# Fitting a nanobody to an acidic helical surface

A surface rich in carboxylates poses an awkward chemical problem: its charges offer partners for salt bridges, but they are well hydrated, and a binder must pay for the water it displaces. The site considered here, on a bacterial radical SAM domain-containing protein, consisted of an acidic helix and neighbouring segments, with aliphatic and basic side chains mixed in. Every structure described, and every gain, loss or tie in binding, was a computational estimate rather than a measurement.

Target sequence: MTYPNNILYKVTKPARYTGGEWNSIIKDWDRTAIKIALCYPDLYEIGMSNMALPILYDLLNSQPDVLAERVYAPWTDMEAAMRTAGIPLLSLESKHRLKDFDIIGFSLDYELTYTNVLNILDLAQIPVLSSERNDSHPLVIAGGSCCLNPEPMSDFIDFFVIGDGEEVLLELLDSFRDCKGKKAPKKELLRQVATIPGIYVPSLYRVEYQLMV

Starting nanobody (VHH): EVQLVESGGGLVKPGGSLRLSCAASGFTFNNYLMAWFRQAPGKEREFVSAIRRRGRTRYADSVKGRFTISRDNAKNSLYLQMNSLRAEDTAVYYCAAGDRRAYSSPDPDTYKYWGQGTLVTVSS

Modelled complex:
Amino acid sequence: MTYPNNILYKVTKPARYTGGEWNSIIKDWDRTAIKIALCYPDLYEIGMSNMALPILYDLLNSQPDVLAERVYAPWTDMEAAMRTAGIPLLSLESKHRLKDFDIIGFSLDYELTYTNVLNILDLAQIPVLSSERNDSHPLVIAGGSCCLNPEPMSDFIDFFVIGDGEEVLLELLDSFRDCKGKKAPKKELLRQVATIPGIYVPSLYRVEYQLMV
Amino acid sequence: EVQLVESGGGLVKPGGSLRLSCAASGFTFNNYLMAWFRQAPGKEREFVSAIRRRGRTRYADSVKGRFTISRDNAKNSLYLQMNSLRAEDTAVYYCAAGDRRAYSSPDPDTYKYWGQGTLVTVSS
């Protein structure tokens, strides 16, 4: 899939949306078992200045069975054009729909970007509320410094990676490989990843809050 | 020079137990994914278990519930406690190390360092 030229010609800075940077990692979509959309919830040029994002991108793509592709928030002109044309938000490298990925991972570095997370999910045509997502949807996860206080986003994110944990991600991938090999439902994956130090799964705690009231 | 030296293999009756050890040297043990593989005569090397830096474990389905992998980072040592042993567990057992960023793979080609192996025979 690709963005139509008639949309790209209407927006400022269409290079935000085209990809093809010389340092891009391109993997065969059909030969990789695990597909991750690595989302920075701000404009392309802001996300490209982030120092942690390239580290995660390299780590994930260093895994032979993982394809990781980048996603940034569109500027308001591109967003409007996409909504008018009914075109979903696409990944930067291969232009796949975000809903075709296994995992959508948000990097949450500052709270001003929280509304961009919701907008990205909406533009991706993925249910914004965690409770409305099912086994046919990607897992929506978040990491970064803001995840030390996960509660403002807990209705939207399936689970959080708390702290700076490259090892947490490797442990998560091991659990995902096991569950995918067994064709286990997402609720089984959530139970498994909840045992990983540094992962917080909000849905496993909501029954406790209701019982306390 | 990197060395992985397995010990604790031997002959045991079905239903018995053995504890394998692997002493590691020549690399920063704490940074490595550690694993056990086994190879029965005439068969390909197969994954048994792995343990990550922080102690998270993975097991082949054939050994889950019977085998326990552990590590002692202070002693640069990897262990495999094998309980309820069966004849099909008879194999040479190998210690293996992947680096910090290696994934916990059943594919032996993803592991960087290997020991010489220790023989486990389960026979009545």

Numbering runs sequentially along each chain and follows no antibody scheme. At the start, the binder's CDR2 (R52, R53, R54, R56, R58) faced target helix residues from E167 to D178 and the loop bearing I196 and P197. Its CDR3 (R100, R101, Y103, S104) reached the same helix and the target's L59, Q63 and P64. Each mutant was made from, and compared with, the working design, meaning the best sequence up to that point.

## 1. R54S

Binder R54 formed a salt bridge with target E171, lay against E167 and P197, and hydrogen-bonded to the P197 backbone. The R54S mutant was predicted to bind far less strongly. It could not be placed reliably on the target. Serine probably lacked the reach and charge to tie helix and loop together.

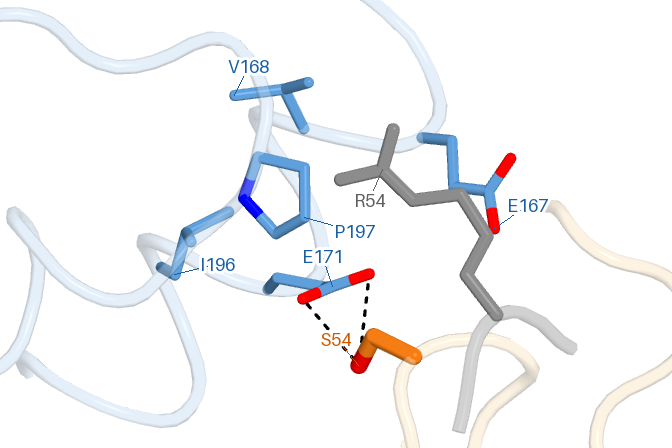
R54S near target E167, E171 and P197, with the old side chain gray, the new one orange and target residues blue. Only one of the repeated predictions is pictured each time, with dashes for its possible hydrogen bonds; the text counts only contacts that most of the models share.

## 2. R100H

In CDR3, R100 paired with target E166. With R100H installed, the nanobody was modelled as a roughly equivalent binder, and arginine stayed. Histidine only grazed target E166, E167 and L170, and binder R54 lost its packing against P197. The salt bridge from position 100 apparently added little net benefit.

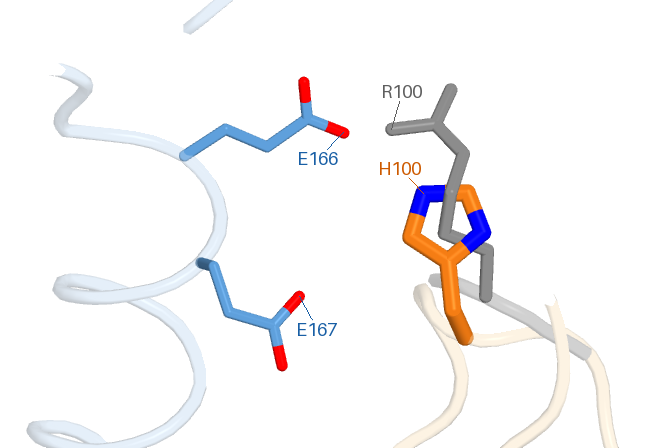
R100H beside target E166 and E167.

## 3. R52M

Binder R52 bridged the carboxylates of target E167 and D174 while resting on L170. Once R52M was made, the binder was expected to grip far more loosely than the working design. No dependable bound structure emerged. Methionine offers a long nonpolar chain, but that presumably could not replace the charge pairing along the helix.

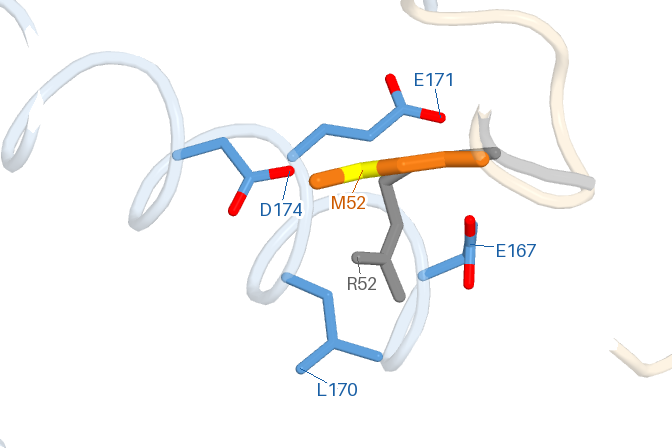
R52M, overlaid on the earlier design's pose, with target E167, L170, E171 and D174.

## 4. R52H

Histidine next replaced the same arginine between target E167 and D174. Against the working design, R52H ranked far lower for predicted binding. Its placement was again uncertain. Histidine is polar but short and mostly neutral, so both substitutions suggested a need for a long, positively charged side chain here.

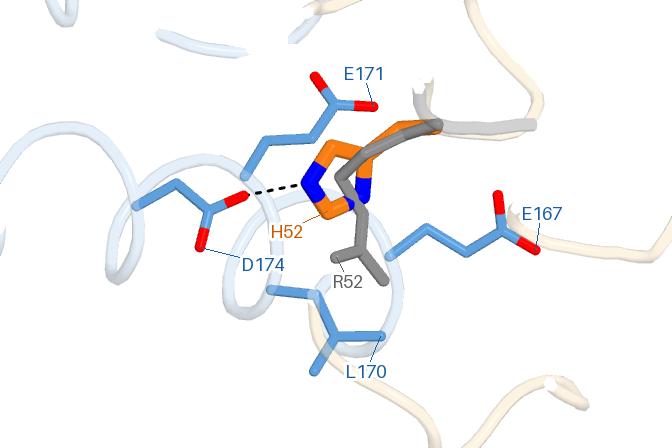
R52H with target E167, L170, E171 and D174.

## 5. R56F

Binder R56 lay against target E171 and I196 and hydrogen-bonded to S175, T195 and the Q192 backbone. Bearing R56F, the binder was predicted to bind more strongly, and this became the working design.

The ring gave up those hydrogen bonds and settled against target E171, D174, S175 and I196. Elsewhere, binder R58 gained contact with D174, and R100 a salt bridge to E167. The old arginine had formed no salt bridge, so a flat, neutral ring probably covered this patch at a lower desolvation cost.

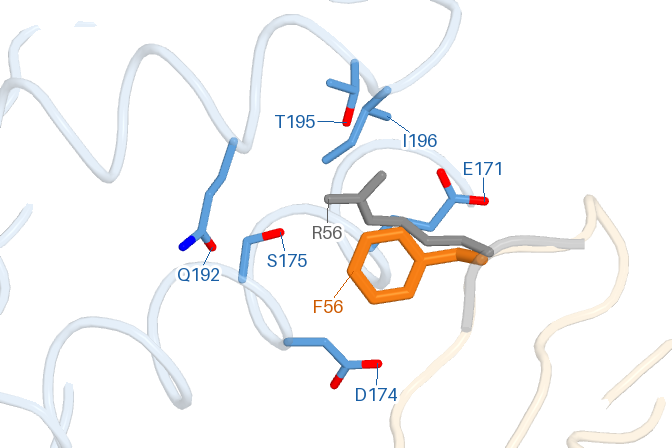
R56F among target E171, D174, S175, Q192, T195 and I196.

## 6. S104L

Binder S104 hydrogen-bonded to target D174. When S104L was introduced, computed binding stayed about the same, so serine remained. Leucine leaned on D174 and hydrogen-bonded to it through the backbone, but binder R58 lost both its D174 contact and its salt bridge to target D178. The gains and losses may have cancelled.

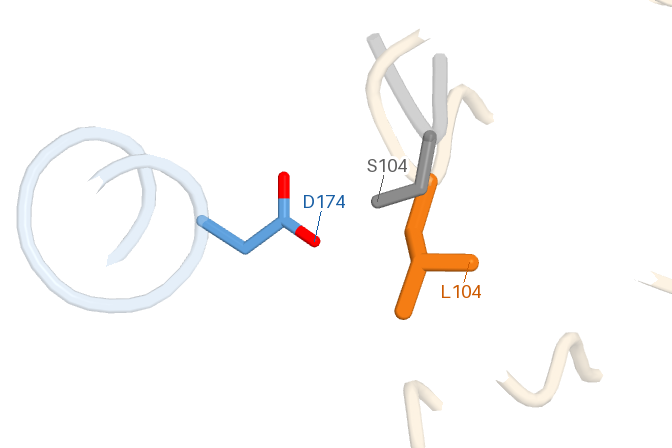
S104L beside target D174.

## 7. R101W

Binder R101 rested on target L59, made a backbone hydrogen bond to Q63 and paired with E166. The R101W mutant was predicted to bind less strongly. Tryptophan kept the L59 and Q63 contacts and pressed against E166 and L170, but neither it nor binder R100 now formed a salt bridge with E166. The bulky indole may have fitted awkwardly and disturbed the adjoining loop.

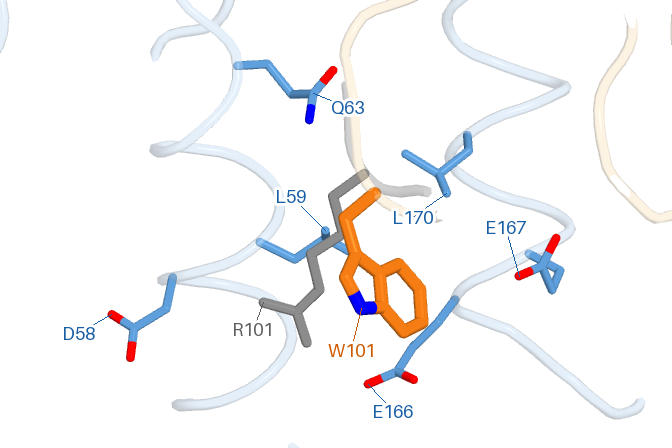
R101W with target L59, Q63, E166 and L170.

## 8. Y103F

Binder Y103 lay against target D65 and R177 in the working design. With Y103F installed, the nanobody was modelled as an inferior binder. Phenylalanine retained both contacts and added target P64. Since the missing hydroxyl had shown no hydrogen bond to the target, the contacts did not explain the decline.

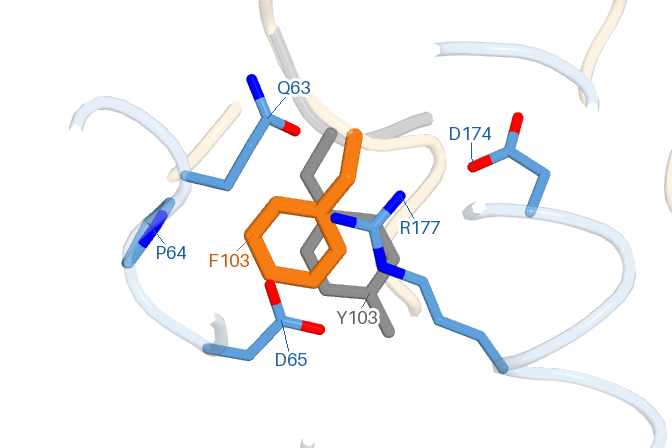
Y103F near target P64, D65 and R177.

## 9. S104K

Lysine replaced the binder serine that hydrogen-bonded to target D174. Once S104K was made, the expected grip was far looser than the working design's. There was no trustworthy complex to inspect. One possibility was that the long cation came too close to target R177, since even an acidic surface has positive spots.

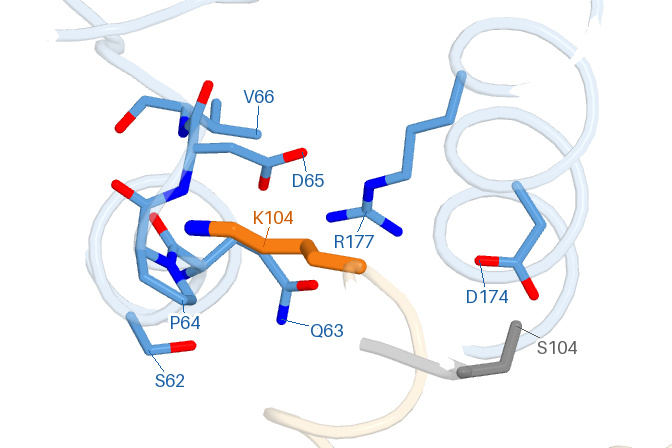
S104K, overlaid on the earlier design's pose, with target P64, D65, D174 and R177.

## 10. Y103P

This substitution removed the binder's aromatic ring from target D65 and R177. Compared with the working design, Y103P ranked higher for predicted binding and was carried forward alongside R56F.

Proline sat against target P64 and R177. Binder S104 now hydrogen-bonded to D174 through the backbone, while R54 lost its packing against P197. Because proline restricts backbone rotation, the benefit may have come from holding CDR3 in a suitable shape.

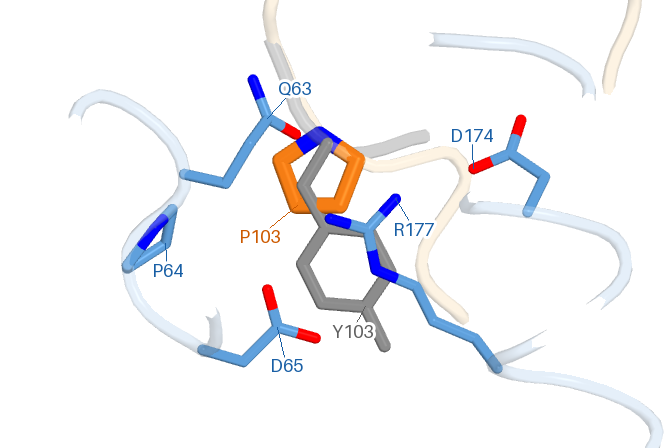
Y103P near target P64, D65, D174 and R177.

## 11. R101M

Binder R101 still engaged target L59, Q63 and E166. Bearing R101M, the binder was computed to bind far less strongly. It adopted a different pose, with methionine against target S145, L148, I162 and G163. A flexible, neutral chain perhaps could not hold CDR3 at its original site.

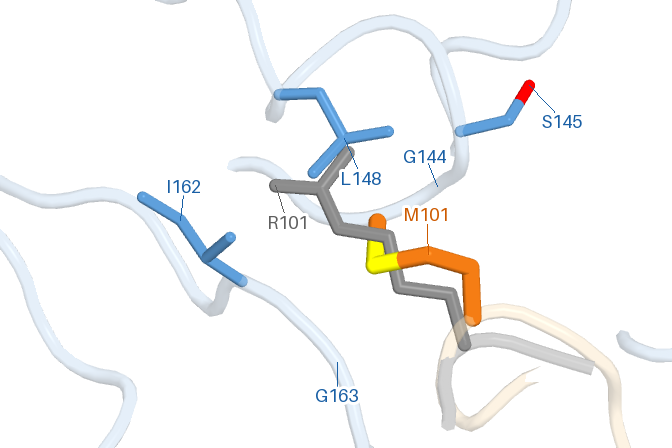
R101M, with the old binder overlaid on the new pose, near target S145, L148, I162 and G163.

## 12. F56Y

Binder F56 now touched target E171, D174 and I196. When F56Y was introduced, predicted binding hardly changed, and phenylalanine stayed. Tyrosine preserved those contacts and also met S175, hydrogen-bonding to its side chain and backbone. The new bonds probably only repaid the cost of taking the hydroxyl out of water.

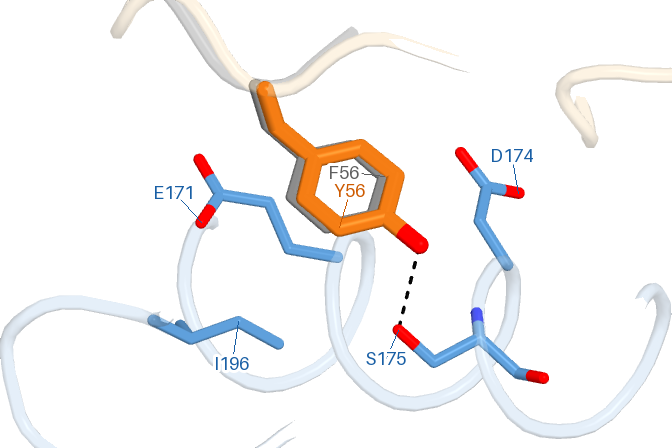
F56Y with target E171, D174, S175 and I196.

## 13. F56P

Proline replaced the same binder ring over target E171, D174 and I196. The F56P mutant was predicted to bind much less strongly. Proline reached only E171. Binder R52 gained contact with E171 and R53 a salt bridge to E167, while R101 lost its bridge to E166. Lost coverage was the likely cause, perhaps compounded by strain in the CDR2 backbone.

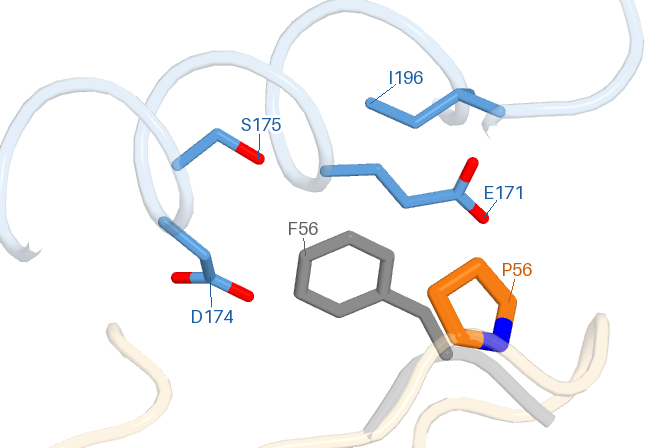
F56P with target E171, D174, S175 and I196.

## 14. R101Q

Glutamine replaced the binder arginine that spanned target L59, Q63 and E166. With R101Q installed, the nanobody was modelled as a far poorer binder. The pose changed, leaving glutamine against target L148. As with methionine, a flexible, uncharged side chain seemed unable to keep the loop seated.

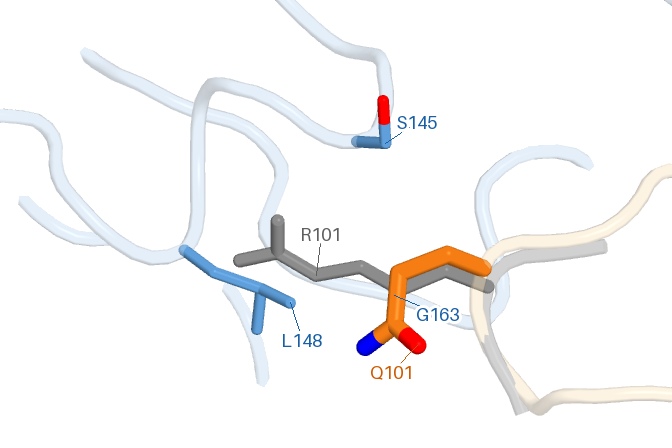
R101Q, with the old binder overlaid on the new pose, near target S145, L148 and G163.

## 15. S104L

Now next to P103, binder S104 touched target D174 and made a backbone hydrogen bond to it. Once S104L was made in this background, the binder was expected to grip more tightly, and the mutant became the working design.

Leucine made the same kinds of contact, so these alone did not explain the gain. The substitution had been neutral beside Y103, which suggested that proline positioned the loop so that the larger side chain could bury useful surface.

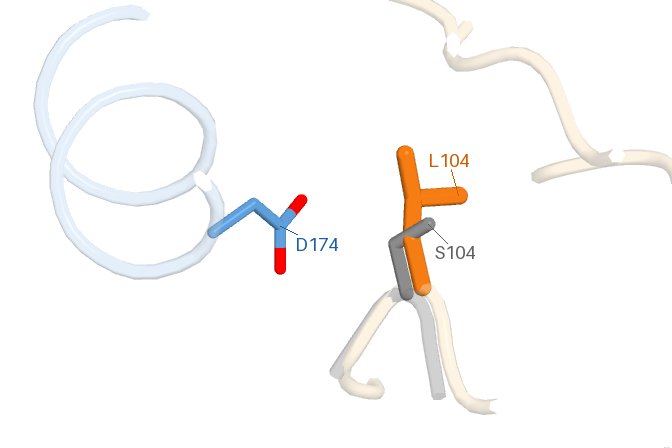
S104L with target D174.

## 16. R101I

Binder R101 retained its packing against target L59, backbone hydrogen bond to Q63 and salt bridge with E166. Bearing R101I, the binder was predicted to bind with about unchanged strength, so arginine stayed.

Isoleucine kept the Q63 bond and nestled against L59 and L170, while binder F56 lost contact with S175 and P103 with P64. The salt bridge was therefore apparently replaceable. A compact, branched hydrophobe may have seated the loop through shape, as methionine, glutamine and tryptophan did less well.

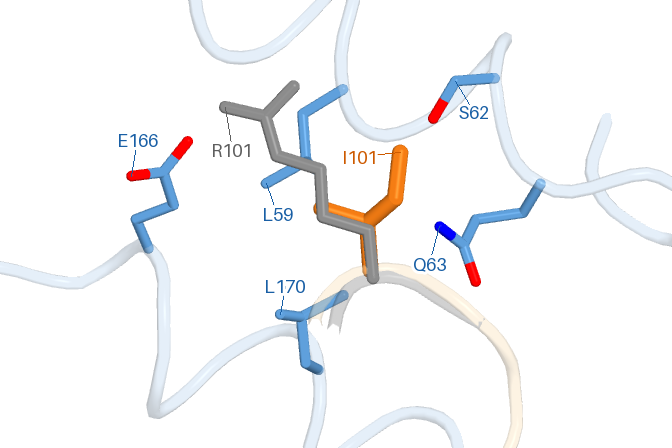
R101I with target L59, Q63, E166 and L170.

## What the predictions favor

The best design overall was R56F/Y103P/S104L, which ranked far above the start for predicted binding and had a confidently modelled interface.

Final sequence: EVQLVESGGGLVKPGGSLRLSCAASGFTFNNYLMAWFRQAPGKEREFVSAIRRRGFTRYADSVKGRFTISRDNAKNSLYLQMNSLRAEDTAVYYCAAGDRRAPLSPDPDTYKYWGQGTLVTVSS

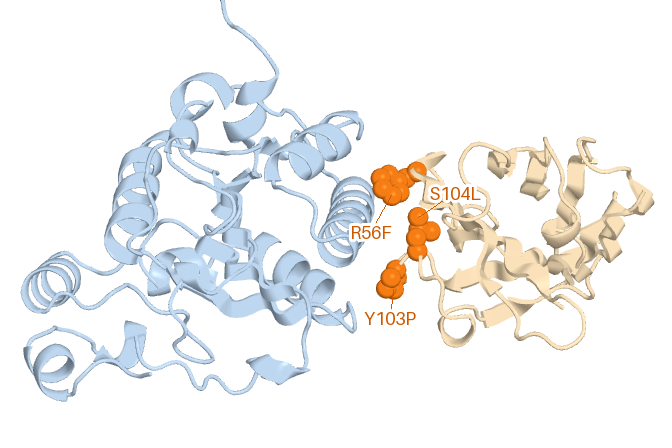
The final complex, with the target pale blue, the binder pale orange and side chains differing from the start as orange spheres.

The predictions favored arginine at binder positions 52 and 54, which in the final model paired with target D174 and E171, respectively. Beside them, position 56 did best with an aromatic ring, phenylalanine or tyrosine, lying between the helix and I196.

In CDR3, they favored proline at 103 against target P64 and R177, together with leucine at 104 against D174. Position 101 accepted arginine or isoleucine over target L59, and position 100 tolerated histidine.

They argued against replacing R52 or R54 with neutral residues, and against proline at 56, methionine, glutamine or tryptophan at 101, phenylalanine at 103 and lysine at 104. In these models the acidic site preferred a few well-placed positive charges, with close-fitting nonpolar side chains around them.